The target is the bacterial ribonuclease VapC.

Target sequence: MSRLLVDTGPLVAWLDRRDQDHARVTAFLTEFRGRLSTTWPVLTEVCHLIPSHLVPRFLRWAAVAVEVHDLPATALADIAARIEKYHDLPMDLADASLVWLADRTGATDILTLDKRDFGVYRLSGGQRFHNVLASA

Starting minibinder sequence: MKFTAFEAFYLKNRDAIEADLDKAMEITQRKALEVRRENGNRWTEEKQELATIYQKLFQLQRYLDDIDEEYEEEEDDDDDD

Predicted structure:
Amino acid sequence: MSRLLVDTGPLVAWLDRRDQDHARVTAFLTEFRGRLSTTWPVLTEVCHLIPSHLVPRFLRWAAVAVEVHDLPATALADIAARIEKYHDLPMDLADASLVWLADRTGATDILTLDKRDFGVYRLSGGQRFHNVLASA
Amino acid sequence: MKFTAFEAFYLKNRDAIEADLDKAMEITQRKALEVRRENGNRWTEEKQELATIYQKLFQLQRYLDDIDEEYEEEEDDDDDD
């Protein structure tokens, strides 16, 4: 099964009915069948941004429904170099972790609300991300 | 504002419906832990099926929470003079 990478923004929007993107993300996730993949920095950012009472429910969902990747300490130098490369379009740790994961897995499909930044980031071989919400 | 027939039914039966939903989610999560112990990090068809089921239950839980919150908001509006 191919991987769909998932960013912080869609998960926050999915969990907040008042978010302007809530309906669009919910419709996508309702229809999507496949492997959702993300990293611990993304999960940490989601947990920071959602109401605290939802955090245990979100983590239980992720434990069942998401392929969660650890960042090994050996990845830190590569991540630092990527963040430095994109200093003019700041890449936070969660973004950098997804680029790292894309390189590790070959996955280029991403669920993100950040059309600008992920449109600019490149994998090590020069591949572009494909934002699945851009076609919806 | 008006609640649908289902929303009214849910609100009248909230404790029982929430308990049954919680139990379904617990059973699904327990099975997912068994599958993980058997297969480790492999993303199998069975894992995908459990992920799909749990996500649907989770979305239902979120939907019912929204009904609960809407009901509490209308009670607060009725209490505001």
């Amino acid at each position: 099964m191919s991987r769909l990478l998932v960013d912080t923004g869609p998960l926050v929007a999915w969990l907040d009915r008042r978010d302007q993107d809530h309906a669009r993300v919910t419709a996508f996730l309702t229809e999507f069948r496949g492997r959702l993949s993300t990293t611990w920095p993304v999960l940490t950012e989601v947990c920071h941004l959602i109401p605290s009472h939802l955090v245990p429910r979100f983590l239980r969902w992720a434990a069942v429904a998401v392929e969660v990747h650890d960042l090994p300490a050996t990845a830190l130098a590569d991540i630092a170099a990527r963040i430095e490369k994109y200093h003019d379009l700041p890449m936070d740790l969660a973004d950098a972790s997804l680029v790292w994961l894309a390189d590790r897995t070959g996955a280029t499909d991403i669920l993100t609300l950040d059309k600008r930044d992920f449109g600019v980031y490149r994998l090590s071989g020069g591949q572009r991300f494909h934002n699945v919400l851009a076609s919806a | 504002m008006k609640f649908t027939a289902f929303e009214a039914f849910y609100l009248k039966n909230r404790d029982a419906i929430e308990a049954d939903l919680d139990k379904a989610m617990e059973i699904t999560q327990r099975k997912a832990l068994e599958v993980r112990r058997e297969n480790g990090n492999r993303w199998t068809e069975e894992k995908q099926e459990l992920a799909t089921i749990y996500q649907k239950l989770f979305q239902l839980q979120r939907y019912l929470d929204d009904i609960d919150e809407e009901y509490e908001e209308e009670e607060d509006d009725d209490d505001d003079d």

Every structure and binding outcome here is a computed prediction, and nothing has been measured in the lab.

The first step makes two mutations in the binder's first helix, Asp22Glu and Gln29Phe. The pair comes out ahead in the prediction and becomes the incumbent, the design to build on. Position 22 has no steady contact before or after. Phe29 lies against the target's Arg60 and Val64, as the glutamine did, and its ring plausibly suits that valine and the arginine's hydrocarbon stem better. The binder's Glu26 also gains a salt bridge to Arg60, though neither mutation can be credited alone.

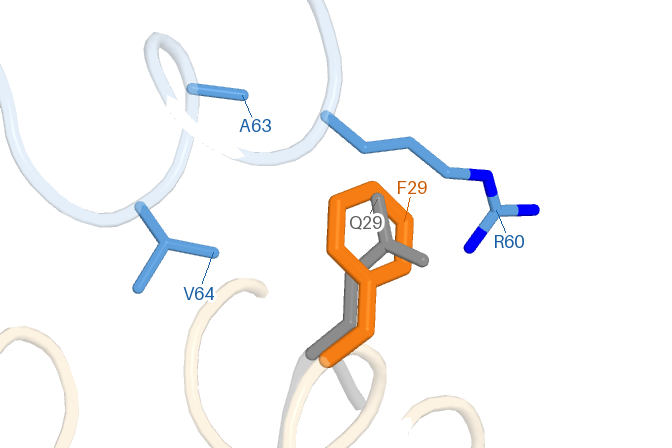
Gln29Phe, with the old side chain in gray, the new one in orange, and the target's Arg60, Ala63 and Val64 in blue. These views use one predicted model apiece and draw its polar contacts as dashes; some don't hold up in repeat predictions, and the text doesn't count them.

Next come Ala32Glu, Trp43Tyr and Gln55Met, which together are predicted to bind far worse. Glu32 puts a charge against the target's nonpolar Val64. In the binder's loop, Tyr43 gains a hydrogen bond to the backbone of the target's Gly34 but gives up tryptophan's reach to Ala65, Val66 and Glu67. In the second helix, Met55 still packs but loses glutamine's hydrogen bonds to the target's Trp61 and Leu29 backbone. Any of these could contribute.

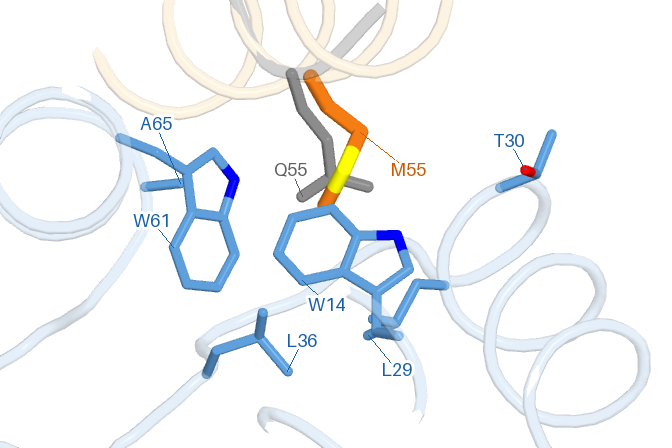
Gln55Met among the target's Trp14, Leu29 and Trp61.

Arg36Asn with Glu69Asp comes out about level, so the incumbent stays. Asn36 keeps a hydrogen bond to the target's backbone at Ala63 but loses the one at Val66, and Asp69 no longer forms a salt bridge with the target's Arg17. Those links appear dispensable here.

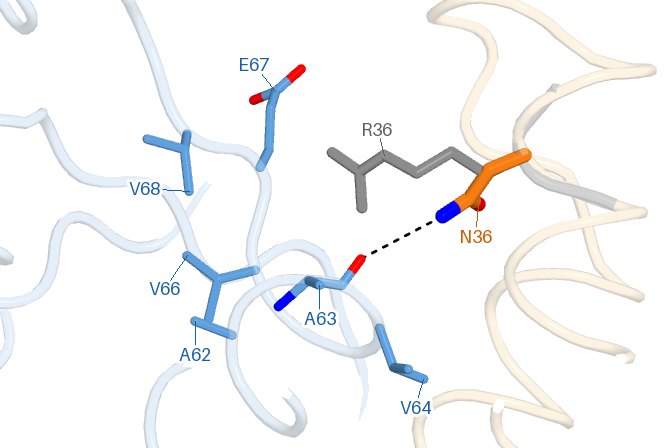
Arg36Asn beside the target's stretch from Ala62 to Val68.

Gln55Asn and Phe58Leu shrink two side chains on the second helix, and the design falls far behind in the prediction. Asn55 still hydrogen bonds to the target's Trp61 but no longer reaches Trp14 or Leu29, while Leu58 loses the target's Leu15. This largely hydrophobic patch seems to need side chains big enough to fill it.

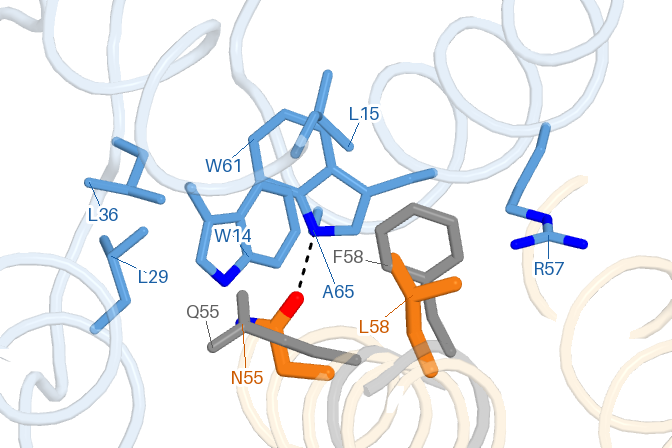
Gln55Asn and Phe58Leu facing the target's Trp14, Leu15, Leu29, Arg57 and Trp61.

The following step combines Ile17Thr, Leu33Gln and Gln55His. It is predicted to bind better, and all three mutations are carried forward. Thr17 has no steady contact, and Gln33 only grazes the target's Ala63. His55 keeps the hydrogen bond to the target's Trp61 and packs against Trp14 and Leu29, though the bond to the Leu29 backbone goes. A ring that can both pack and hydrogen bond is the likeliest source of the gain, but this step does not isolate it.

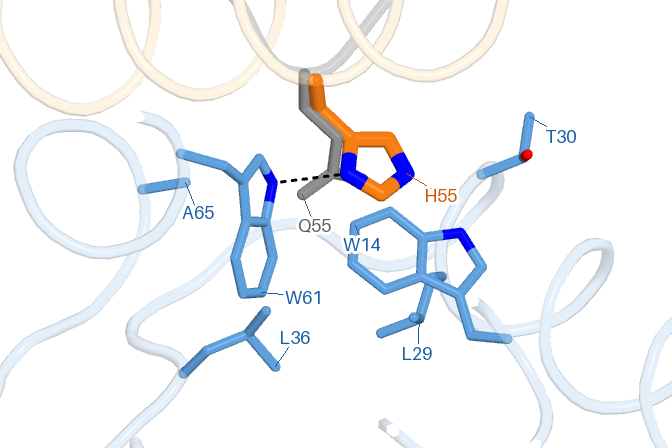
Gln55His with the target's Trp14, Leu29 and Trp61.

With Phe29Met and Gln61Trp, predicted binding is far worse. Both new residues keep their predecessors' target partners: Arg60 and Val64 for Met29, Arg57 for Trp61. Around them, however, the binder's Glu26, Asp65 and Asp66 lose their salt bridges to the target's Arg60, Arg57 and Arg17, respectively. New contacts, including a bridge from the binder's Glu22 to Arg57, apparently do not compensate.

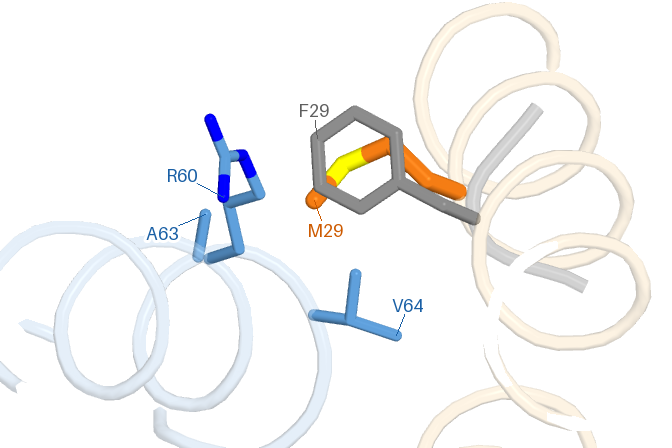
Phe29Met next to the target's Arg60, Ala63 and Val64.

Gln33Glu, Glu45Lys and Tyr54Glu together land far behind in the prediction. Positions 33 and 45 had only marginal contacts to lose. Tyr54, by contrast, rested on the target's Trp61 and Val64, and glutamate keeps only Trp61. Replacing an aromatic ring with a charge on this nonpolar surface is probably the main cost.

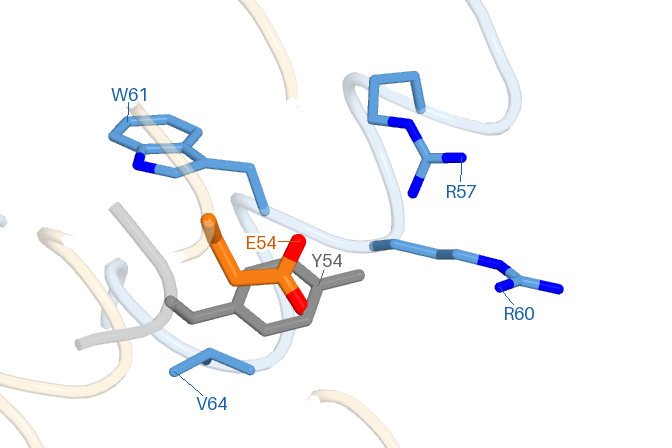
Tyr54Glu near the target's Arg57, Arg60, Trp61 and Val64.

Gln59Asp, made alone, comes out ahead in the prediction and joins the incumbent. Glutamine both packed on the target's Trp14 and hydrogen bonded to it, whereas aspartate keeps just the bond. The binder's Gln61 also gains a hydrogen bond to the target's Arg57. A short, charged acceptor may be a better partner for the NH of the tryptophan ring.

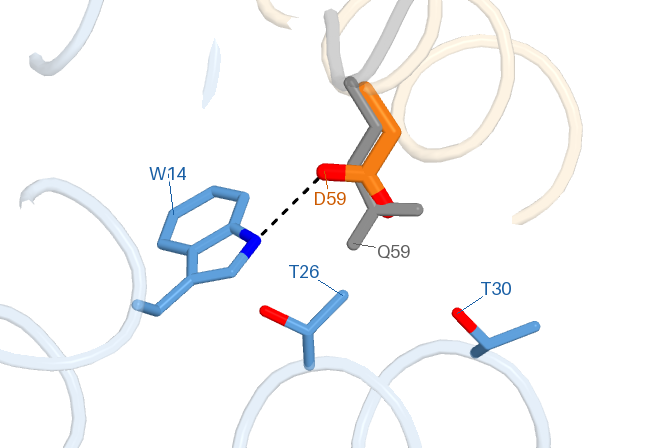
Gln59Asp with the target's Trp14, Thr26 and Thr30.

Asp76Gly, toward the binder's acidic end, leaves the prediction essentially unchanged and is not kept. Neither residue makes lasting contact with the target.

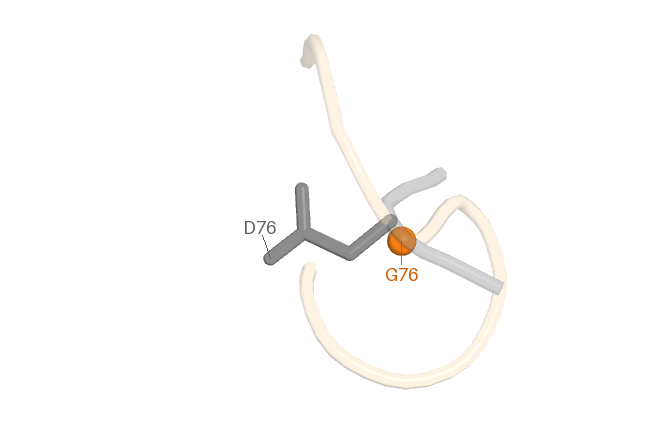
Asp76Gly, with no target residue near enough to draw.

Another step brings Phe29Glu, Ala51Val and His55Gln, and the result is predicted to bind far worse. Glu29 loses the target's Val64, and the nearby salt bridge from the binder's Glu26 to the target's Arg60 disappears. Gln55 touches the target's Trp14 but does not recover the hydrogen bonds it made in the starting design. Val51 still meets the target's Ala65, where its extra bulk might push the helix away.

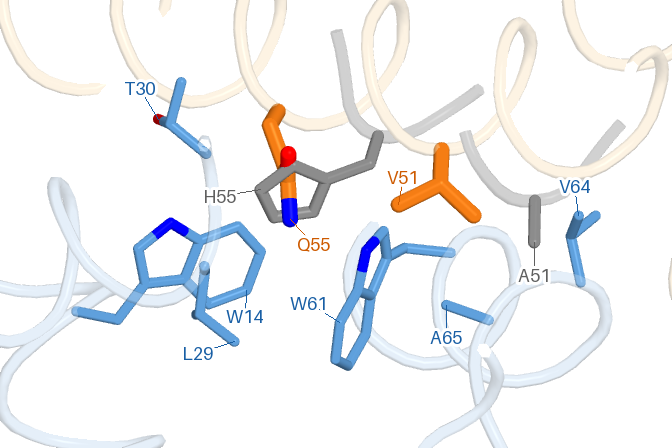
His55Gln and Ala51Val opposite the target's Trp14, Leu29, Trp61 and Ala65.

Ala51Asp by itself puts the design far behind in the prediction. Aspartate sits against the target's Ala65 just as alanine did, but that methyl group offers a carboxylate nothing in exchange for lost water. The binder's Trp43 also loses the target's Val66 and Glu67, as it did in the design carrying Val51. Both observations suggest a tight spot suited to a small, nonpolar residue.

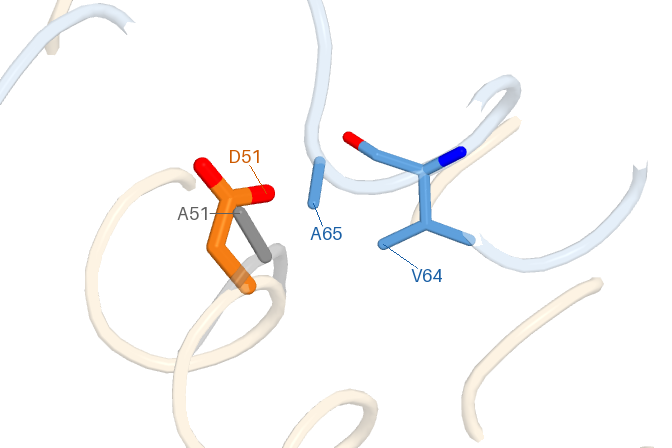
Ala51Asp beside the target's Val64 and Ala65.

Trp43Tyr now appears as a single mutation and is predicted to bind worse. Tyrosine holds on to the target's Met1 and Arg35 but not Gly34, Val66 or Glu67. Tryptophan's larger ring system seems to let the binder's loop span this surface.

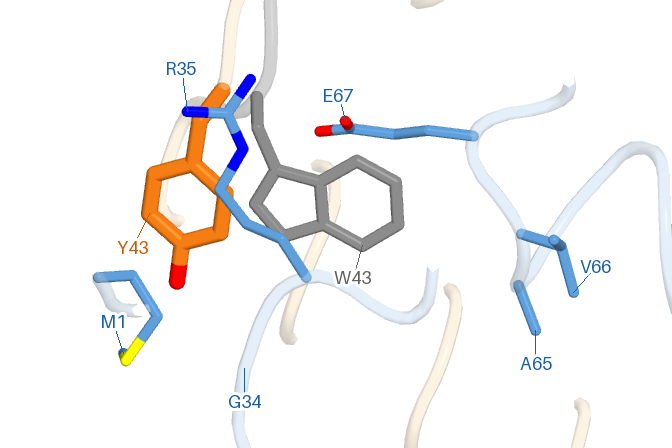
Trp43Tyr with the target's Met1, Gly34, Arg35, Val66 and Glu67.

Glu45Gln paired with Leu50Met comes out behind in the prediction. Before and after, position 45 just brushes the target's Met1, and position 50 its Val64. The binder's Glu49 loses a salt bridge to the target's Arg33, but the contacts offer no clear explanation.

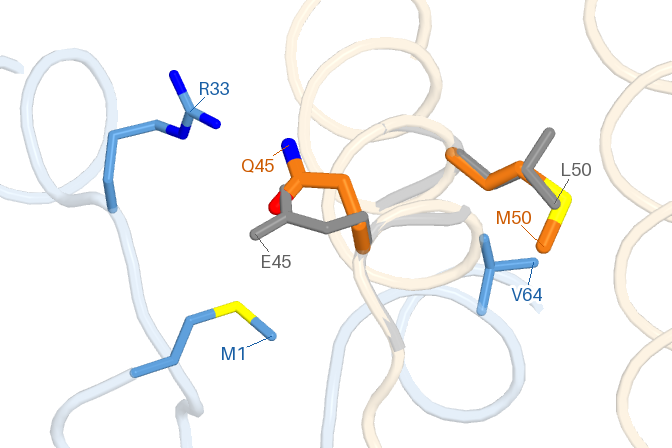
Glu45Gln and Leu50Met near the target's Met1, Arg33 and Val64.

For Asp59Leu, the prediction is worse binding. Leucine packs against the target's Trp14, but its side chain cannot hydrogen bond, and the binder's Glu49 and Thr52 also let go of the target's Arg33. Taken with Gln59Asp, this suggests that position 59 gains more from accepting a hydrogen bond than from packing.

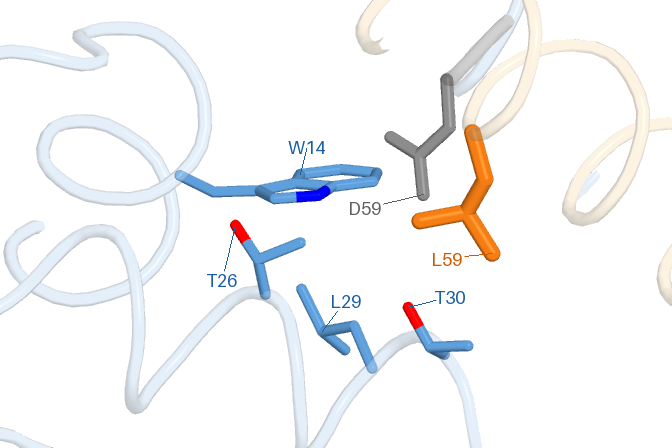
Asp59Leu facing the target's Trp14, Thr26, Leu29 and Thr30.

Lys47Tyr and Ala51Pro, both in the second helix, finish far behind in the prediction. Tyr47 turns a glancing contact into a hydrogen bond with the backbone of the target's Val64, and Pro51 still touches Ala65, so lost contacts are not the explanation. Proline lacks the backbone NH that a helix relies on and may distort this one.

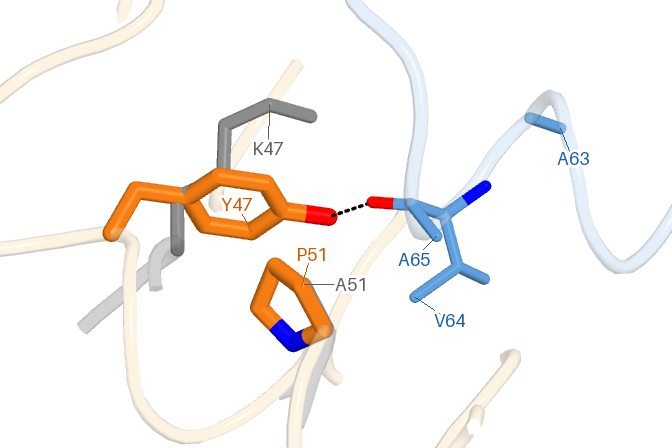
Lys47Tyr and Ala51Pro alongside the target's Ala63, Val64 and Ala65.

The combination of Phe58His, Asp59Leu and Arg62Gln is predicted to bind far worse. The more polar His58 loses the target's Leu15 and the target's own Phe58. Leu59 again forfeits the hydrogen bond to the target's Trp14, and Gln62 drops arginine's bond to the Leu15 backbone. The setback exceeds that of Asp59Leu alone, so the other mutations probably add to it.

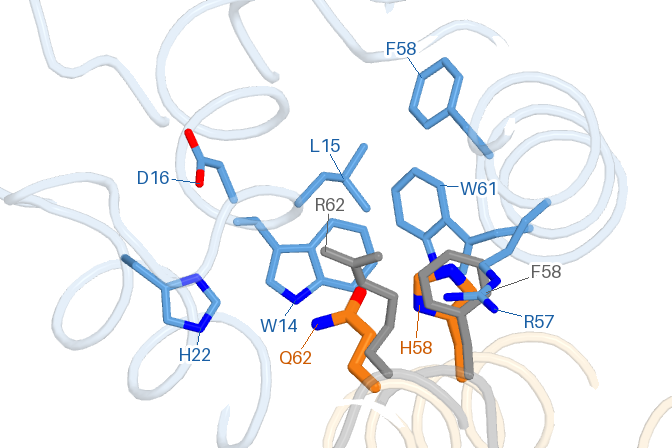
Phe58His and Arg62Gln among the target's Trp14, Leu15, Arg57, Phe58 and Trp61.

Phe29Glu with Asp66Tyr comes out behind in the prediction. Glu29 only skims the target's Arg60 and Val64, where phenylalanine packed, and the binder's Glu26 again loses its salt bridge. Tyr66 still lies on the target's Arg17 but lacks aspartate's charge to pair with it. Either loss could matter.

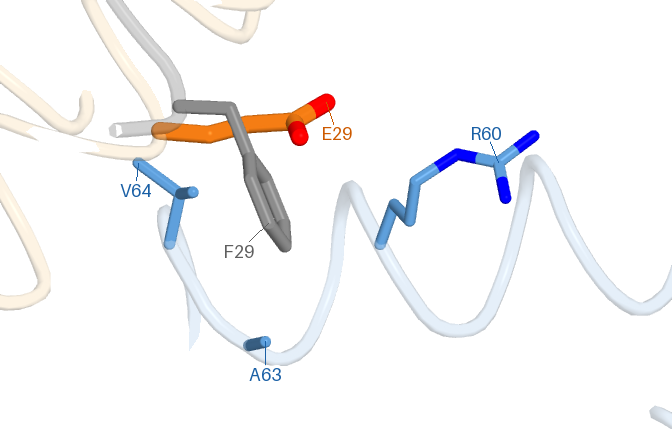
Phe29Glu near the target's Arg60, Ala63 and Val64.

Glu45Pro and Arg62Gln leave predicted binding about the same, and the incumbent stands. Position 45 remains at the fringe of the interface, near the start of its helix, where proline is usually easier to accommodate. Gln62 gives up the target's Leu15 and Leu54, but replaces a like-charge encounter with the target's Arg57 with a hydrogen bond, so the effects may cancel. This tolerance hints that Phe58His was the costlier addition to Asp59Leu earlier.

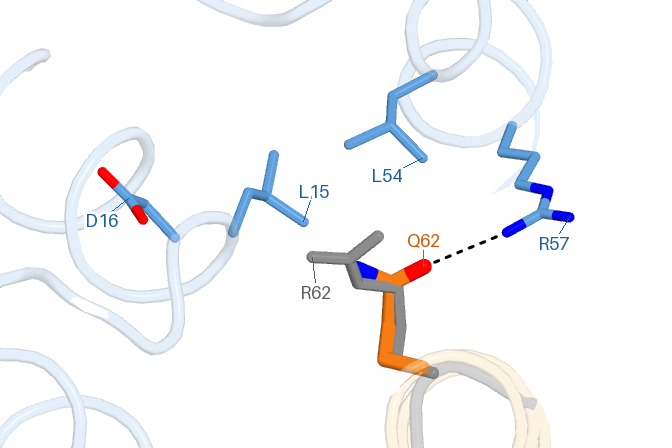
Arg62Gln with the target's Leu15, Asp16, Leu54 and Arg57.

The best design overall is the incumbent carrying Ile17Thr, Asp22Glu, Gln29Phe, Leu33Gln, Gln55His and Gln59Asp. It is predicted to bind far better than the starting design, with a confidently modelled interface.

Final sequence: MKFTAFEAFYLKNRDATEADLEKAMEITFRKAQEVRRENGNRWTEEKQELATIYHKLFDLQRYLDDIDEEYEEEEDDDDDD

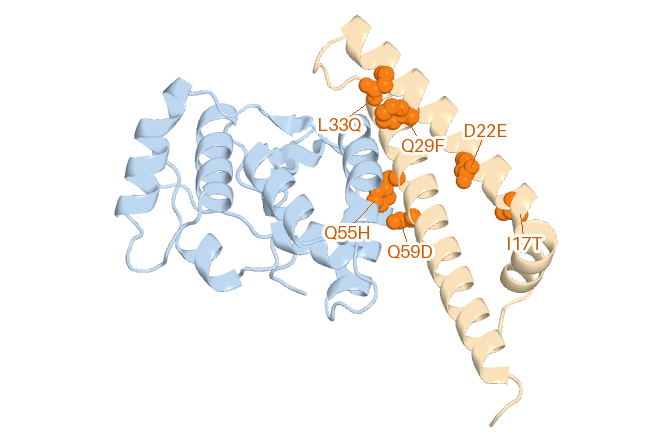
The final complex, with the target in pale blue, the binder in pale orange, and side chains that differ from the start as orange spheres.

Against this target, the predictions favor aromatic side chains over the nonpolar surfaces. The binder's Phe29 and Tyr54 cover the target's Val64, its Phe58 sits among the target's Trp14, Leu15 and Trp61, and its Trp43 reaches from the loop across the target's Arg35, Val66 and Glu67. Of these four, only Trp43 is tested alone. Beside the target's tryptophans, the predictions favor hydrogen bond partners: His55 for Trp61, and the short acceptor Asp59 for Trp14. Around that core, the binder's acidic Glu26, Asp65 and Asp66 pair with the target's Arg60, Arg57 and Arg17.

The changes to avoid, by the same predictions, are shrinking the aromatic residues or making them charged, removing the hydrogen bonding groups at binder positions 55 and 59, and putting bulk, charge or proline at position 51, where a small alanine fits against the target's Ala65.